Client: What stands out at this site on the target, a MerR family transcriptional regulator from Sphingobacteriaceae?

Consultant: A helical tyrosine, offering a broad ring and a hydroxyl just beyond a loop where two acidic residues flank an isoleucine.

Client: The target sequence is: MATEELIKATVFCTYHEIDYSFILLLEESGLLDLQLVEEEKFISHSQLQQLEQMTRLHQDLEINIAGIDAIVNLLQRMQEMREEMESMKNKLHFYE

The starting antibody Fv, numbered sequentially along each chain, is: VH: DVQLQESGPSLVKPSQTLSLTCSVTGDSVSSRHWSWIRKFPGNRLEYMGFVRNNGRTYYNPSLKSRISITRDTSKNQYYLDLNSVTTEDTATYYCANFNLDYWGQGTLVTVSA VL: DIVLTQSPATLSVTPGNSVSLSCRASQSIDNVLHWYQQKSHESPRLLIKYADELESGIPSRFSGSGSGTDFTLSINSVETEDFGMYFCQQSFQRPSTFGGGTKLEIK

Co-folded model of the target and the binder:
């Protein structure tokens, strides 16, 4: 049994008032990992921040799974570019 | 606790618009998703649709463009409008929260000439 | 739409006996099935959520089981207050749908 905190997928859906099928579609698309414990599906605590973001994109903006996947990947690429820019900025400061 | 109460006319003529109000207490209309359900004679239940906490809606395709669900956050109410009714729309109408664990008492609406 | 078929349509029982009510889905809905009771002149009351989770305030003589397509509501030692209609409901996918109901009546 992992030591990481787990939350039932059904509890997440009840709290956020979403269809359970949304959780399954995220898992099928590789955007969410569900752990099966005693025939119940659980979500690790470490995934909650991103899952809540994907839920808001779906609920508030009606973005489908493919759009959510694209947005998540684009945001990750933007963060990587920002980190590269900071690294280059630090190298230039070093030679000044 | 959350409480829901339907109000509106009990008799509507064919081709008119059926309009109902749900008054919500114990929670904010803008914090949750809220549903309308109806029960036909013969005990058949139909999920009609919901309005989200941000005002967006979902409607059962069986009702097509006849249905409209709206809300007034200042009065803490949400509404059902069902256009162009026929006698087949005669039913008891319920408001409920999205998870369907809180229901109003229901109001019978008869569509008759 | 996902069709839920409840059986039997009517179930006559003497208080004190136990009964089981069936709900069958036209496709797998995992465990996303809920049970409601509706007595005459009342609104539906949620009994069981997600196939087997008893709602707060519901007597423990009620229980649910099943997964996939076949679901059962069990009432252990039926009491006179339990007579009425019972509905299953799926929220697995839109539109949410209900079964046709089972009437529980005194024998």

How does it look?

Consultant: It has no dependable predicted pose. Every structure and binding outcome here is computed, and none is measured. Each candidate is compared with the reference, meaning the best design so far.

Client: What does VL Phe92→Ile do in CDR-L3?

Consultant: Predicted binding is improved, and this becomes the reference. The Fv now settles on the target, with Ile92 brushing the target's helical Ser21 and Leu24. Such light contact does not explain the gain, and there is no reliable earlier pose to compare.

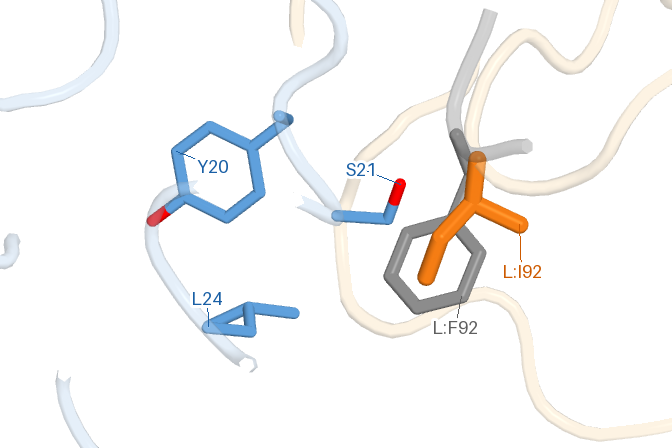
VL Phe92→Ile beside target Tyr20, Ser21 and Leu24, with the old side chain gray, the new one orange and target residues blue. The close-ups each come from a single predicted structure, whose polar contacts are dashed; a bond that most other predictions lack is treated as absent in the text.

Client: And VL Val32→Thr, in CDR-L1?

Consultant: Predicted binding is essentially unchanged, so Val32 stays. Valine rests against that tyrosine, the target's Tyr20, and so does threonine. Both branch at the beta carbon and are similar in size, which probably lets a hydroxyl replace a methyl at little cost.

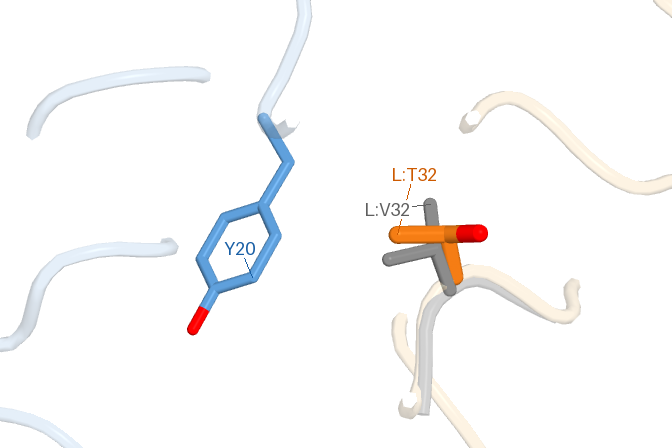
VL Val32→Thr next to target Tyr20.

Client: What about VH Phe98→His / VL Asp30→Glu, in CDR-H3 and CDR-L1?

Consultant: The pair leaves predicted binding sharply reduced. In the reference, Phe98 packs against Glu17 and Ile18 in the target's loop, while Asp30 only grazes target Leu24. The candidate has no reliable pose. A smaller, more polar ring may cover the loop poorly, but the longer acid could also contribute.

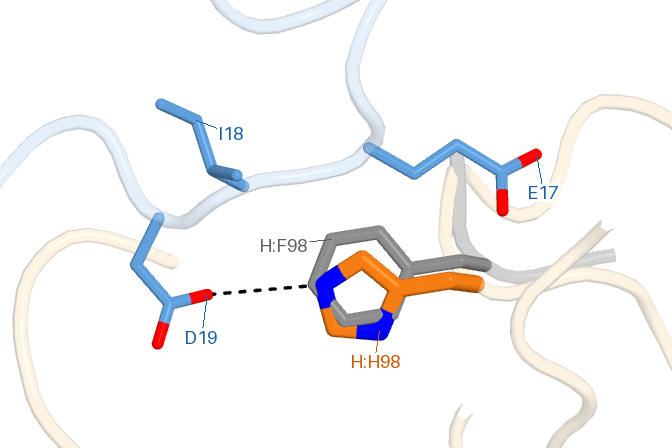
VH Phe98→His with target Glu17, Ile18 and Asp19.

Client: How does VH Phe98→Val / VH Asn99→Phe fare, with both in CDR-H3?

Consultant: Predicted binding is greatly reduced. Besides the ring at 98, the reference has Asn99 lying against target Thr14 and hydrogen bonding to its backbone. No convincing pose survives the substitutions. Valine has less reach and a phenylalanine side chain cannot make that bond, so either could be responsible.

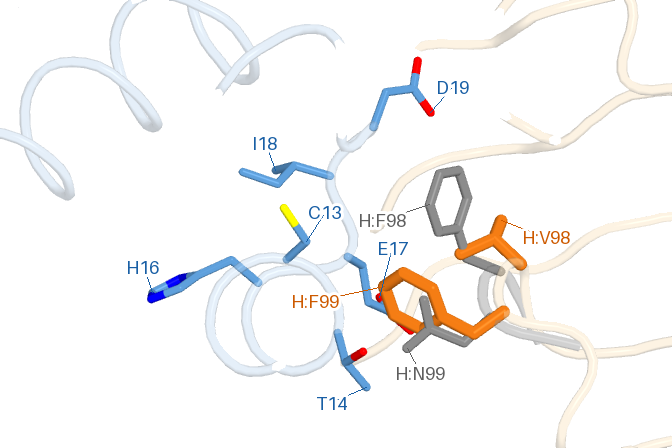
VH Phe98→Val / VH Asn99→Phe overlaid on the reference pose, near target Thr14, Glu17 and Ile18.

Client: What happens with VL Val32→Tyr?

Consultant: On its own, it leaves predicted binding much reduced. Valine's packing on target Tyr20 gives way to an uncertain placement of the whole Fv. Since threonine fits here, the likely trouble is the bulk of the ring more than its hydroxyl.

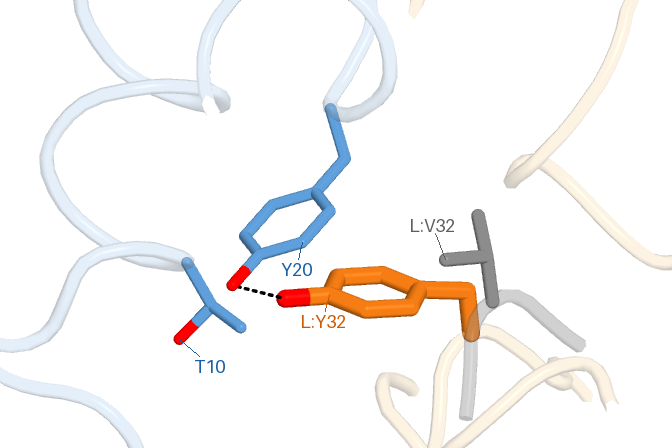
VL Val32→Tyr alongside target Thr10 and Tyr20.

Client: And VL Val32→Ile?

Consultant: Predicted binding is about unchanged, and the reference stands. Isoleucine packs on target Tyr20 as valine does, though nearby contacts shift. VL Asn31 gains a hydrogen bond to target Glu40, VL Tyr50 to Thr14, and the VL Ile92 backbone to that of Ser21. Meanwhile VL Tyr50 leaves Tyr20, and VL Glu53 loses its bond to Thr10. These exchanges appear to cancel.

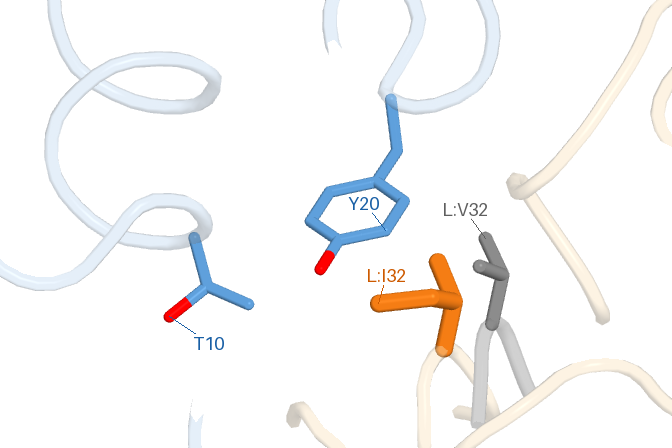
VL Val32→Ile alongside target Thr10 and Tyr20.

Client: What comes of VH Asn54→Asp / VL Lys49→Ser, in CDR-H2 and the framework?

Consultant: Predicted binding is reduced. Neutral Asn54 lightly touches target Gln59 and Asp60, whereas aspartate puts a negative charge close to Asp60. Lys49 skims target Thr14, and serine makes no lasting contact. VH Arg56 gains a hydrogen bond to the Gln59 backbone, but that does not compensate. Repulsion is a plausible cause, although the lysine's removal is not tested separately.

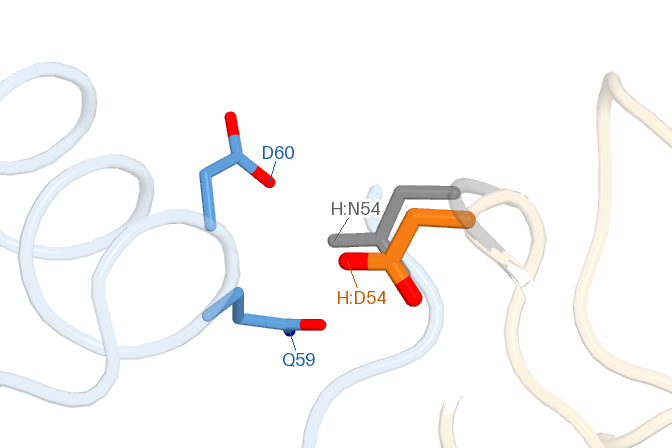
VH Asn54→Asp facing target Gln59 and Asp60.

Client: How about VH His33→Tyr, in CDR-H1?

Consultant: Here predicted binding is reduced. His33 links two stretches of the target: it packs on Glu17, bonds to it through its own backbone, and hydrogen bonds to Gln59. With tyrosine, the pose becomes uncertain. The longer side chain probably cannot reproduce the geometry of histidine's compact, polar ring.

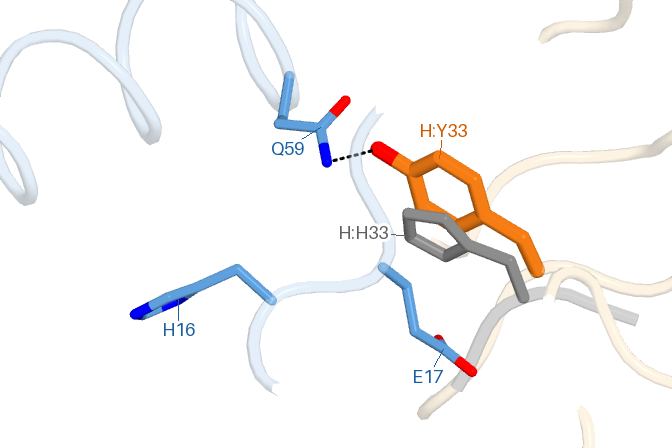
VH His33→Tyr among target His16, Glu17 and Gln59.

Client: What is the result of VH Asn99→Lys / VL Asp52→Glu?

Consultant: Predicted binding is strongly reduced, with no trustworthy pose. Lysine replaces the short amide that bonds to the target's Thr14 backbone, and may be too long for that spot. In CDR-L2, Asp52 already sits near the like charge of target Glu40, and glutamate keeps that charge. The two effects cannot be separated.

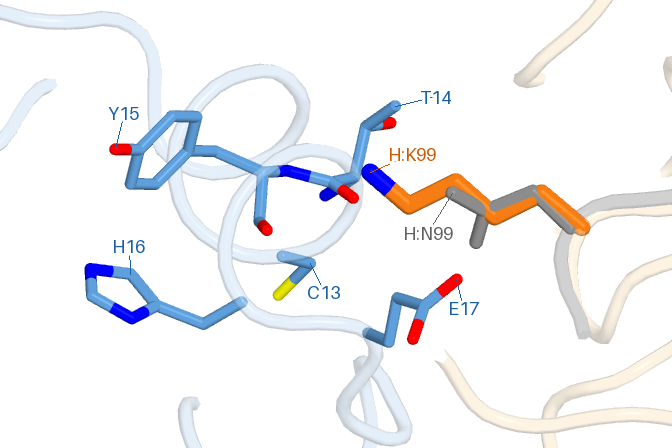
VH Asn99→Lys overlaid on the reference pose, near target Thr14, His16 and Glu17.

Client: And VL Tyr50→Leu, also in CDR-L2?

Consultant: That leaves predicted binding heavily reduced. Tyr50 lies against the target's Thr10 and Tyr20, while the leucine candidate finds no settled position. Leucine differs in shape and lacks a polar group, but the contacts do not reveal which difference matters.

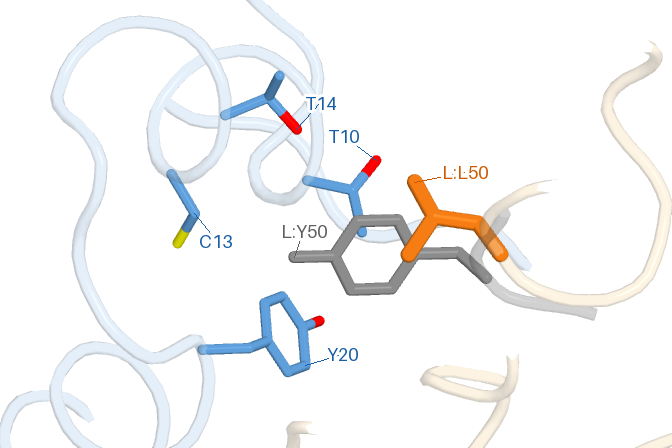
VL Tyr50→Leu with target Thr10, Cys13, Thr14 and Tyr20.

Client: What does VH Phe98→Thr / VL Val32→Tyr give?

Consultant: Predicted binding is greatly reduced. The reference packs Phe98 on target Glu17 and Ile18, and Val32 on Tyr20, but this candidate cannot be placed reliably. Tyrosine at VL 32 is already damaging alone, so we learn little about threonine at VH 98.

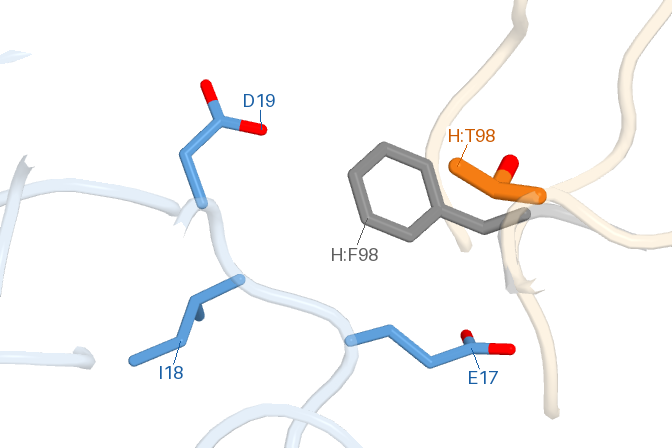
VH Phe98→Thr overlaid on the reference pose, beside target Glu17, Ile18 and Asp19.

Client: What about VH Phe98→Gln by itself?

Consultant: With this single substitution, predicted binding is sharply reduced, and the pose is no longer dependable. A flexible, polar amide replaces the flat ring lying against target Ile18 and Glu17. That suggests the loop needs a broad, largely nonpolar surface against it.

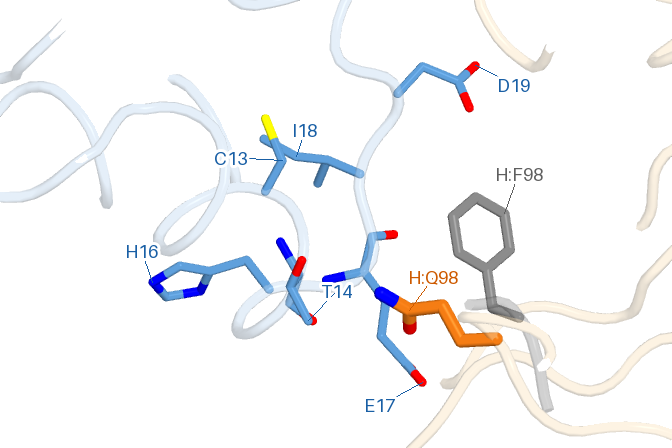
VH Phe98→Gln overlaid on the reference pose, near target Thr14, Glu17 and Ile18.

Client: How does VL Tyr50→Gln / VL Arg94→Thr do, in CDR-L2 and CDR-L3?

Consultant: Predicted binding is greatly improved, and both substitutions enter the reference. Gln50 keeps the packing on target Thr10 but gives up Tyr20. Arg94 forms a salt bridge with target Asp19, whereas Thr94 hydrogen bonds to it through both side chain and backbone.

Around them, VL Asp30 now packs on Tyr20, the VL Ile92 backbone bonds to the Tyr20 backbone, and VL Asn31 bonds to Glu40. VL Asp52 is no longer close to Glu40's like charge, though VL Glu53 loses its bond to Thr10.

Client: Why would giving up a ring and a salt bridge help?

Consultant: Smaller polar side chains may let VL seat more closely, and an exposed salt bridge often contributes little. Neither substitution can take the credit alone. Still, position 50 evidently can do without a ring in this setting.

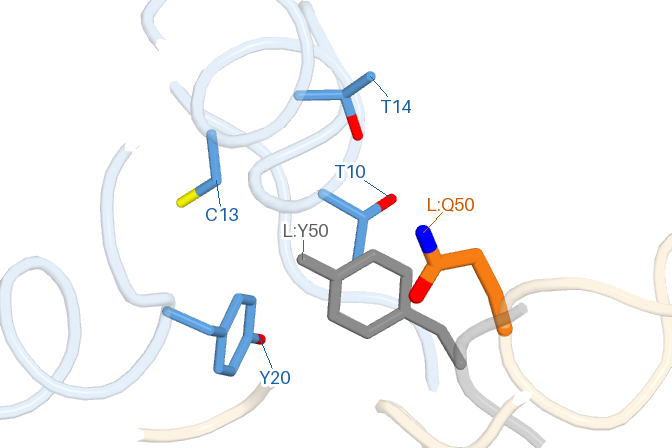
VL Tyr50→Gln with target Thr10, Cys13, Thr14 and Tyr20.

Client: What happens with VH His33→Tyr / VL Thr94→Trp?

Consultant: Predicted binding is much reduced, and no credible pose emerges. The reference has His33 bridging target Glu17 and Gln59, and Thr94 bonding to Asp19. Tyrosine at 33 is unfavorable alone in the earlier reference. Tryptophan removes threonine's hydroxyl and may crowd the loop, but its share is unknown.

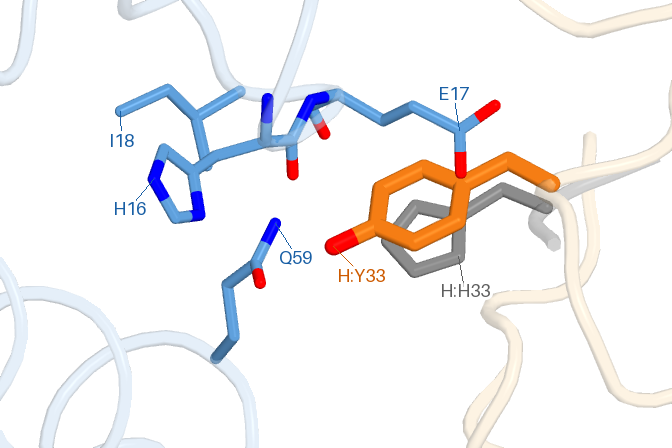
VH His33→Tyr overlaid on the reference pose, among target His16, Glu17, Ile18 and Gln59.

Client: And VH Phe98→Trp / VL Ile92→Phe?

Consultant: Predicted binding is improved, making this the reference. Trp98 packs on target Glu17 and Ile18 as phenylalanine does, with a larger ring. Phe92 retains isoleucine's packing and backbone hydrogen bonds at target Tyr20 and Ser21, and extends the packing to Leu24. VL Asp30 also gains a hydrogen bond to Tyr20.

Greater nonpolar coverage may explain the gain, though it cannot be assigned to either ring. Phe92 is the starting residue, so the best choice there seems to depend on its surroundings.

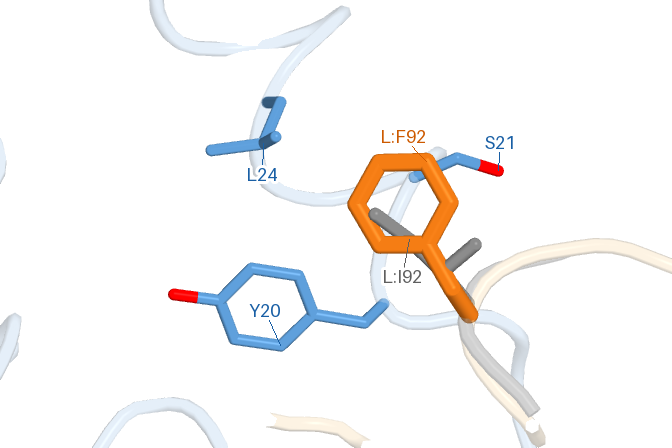
VL Ile92→Phe beside target Tyr20, Ser21 and Leu24.

Client: What about VH Trp98→His / VL Gln93→Lys?

Consultant: Predicted binding is strongly reduced, leaving the pose unresolved. Trp98 covers target Glu17 and Ile18, while Gln93 in CDR-L3 makes only glancing contact with Asp19 and Ser21. Histidine again offers less nonpolar surface, which fits the other results at 98, but the lysine cannot be cleared of blame.

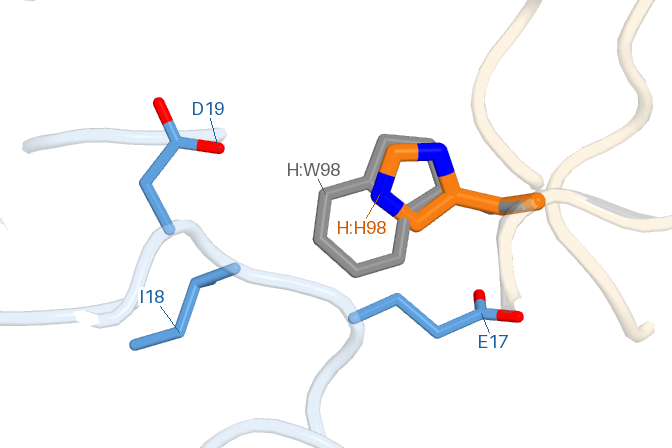
VH Trp98→His overlaid on the reference pose, beside target Glu17, Ile18 and Asp19.

Client: How does VH Arg32→Asn fare, in CDR-H1?

Consultant: Predicted binding is greatly reduced. Arg32 packs against target Glu17, and with asparagine the Fv has no assured placement. Arginine's length and positive charge may both suit this acidic loop, although the modelled contact is packing and not a salt bridge.

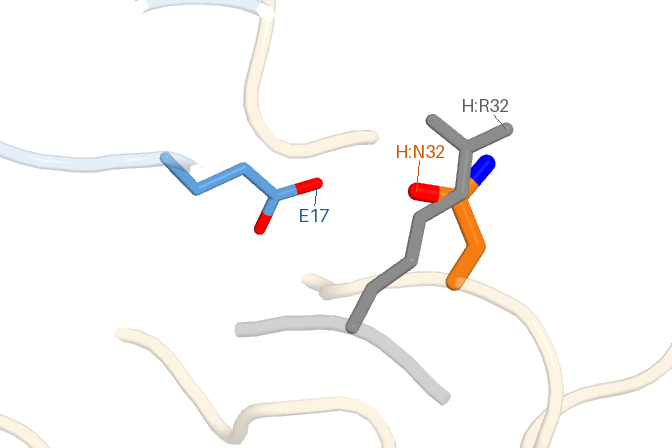
VH Arg32→Asn next to target Glu17.

Client: Which design comes out best overall?

Consultant: The one carrying VH Phe98→Trp / VL Tyr50→Gln / VL Arg94→Thr, with VL 92 back at phenylalanine. Its predicted binding is greatly improved over the start, and its modelled interface is confident.

Its sequence is: VH: DVQLQESGPSLVKPSQTLSLTCSVTGDSVSSRHWSWIRKFPGNRLEYMGFVRNNGRTYYNPSLKSRISITRDTSKNQYYLDLNSVTTEDTATYYCANWNLDYWGQGTLVTVSA VL: DIVLTQSPATLSVTPGNSVSLSCRASQSIDNVLHWYQQKSHESPRLLIKQADELESGIPSRFSGSGSGTDFTLSINSVETEDFGMYFCQQSFQTPSTFGGGTKLEIK

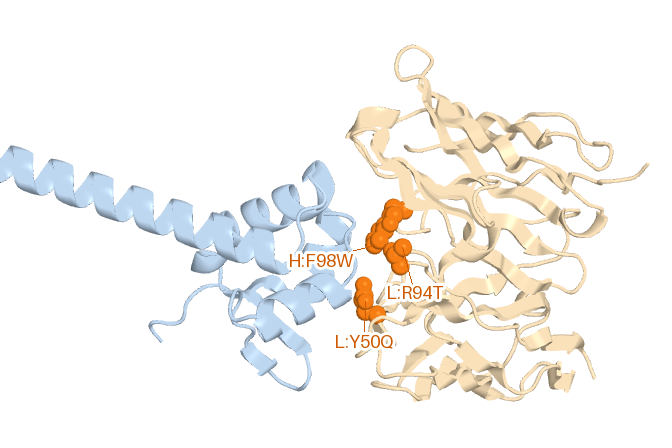
The whole final complex, with the target pale blue, the binder pale orange and side chains that differ from the start as orange spheres.

Client: So what does this target want from a binder?

Consultant: At the target's Glu17 and Ile18, the predictions favor a large aromatic at VH 98, with VH Arg32 and His33 against Glu17. They favor short polar side chains nearby: VH Asn99 for the Thr14 backbone and VL Thr94 for Asp19, the latter together with VL Gln50 on Thr10.

Around target Tyr20, they favor a compact, branched residue at VL 32, VL Asp30 against the ring, and a hydrophobic residue at VL 92 whose backbone bonds to Tyr20 and Ser21.

The modelled edges are polar. VH Arg52 and Arg56 pair with target Glu62, VL Asp30 with Lys41, and VL Glu53 with Lys8, while VH Asn54 and VL Asn31 hydrogen bond to Asp60 and Glu40. Those contacts are not tested individually.

The predictions argue against tyrosine at VL 32 or VH 33, leucine at VL 50, asparagine at VH 32, and smaller or more polar residues at VH 98. Less certainly, since the evidence comes from paired substitutions, they discourage replacing VH Asn99 or placing an acid beside target Asp60.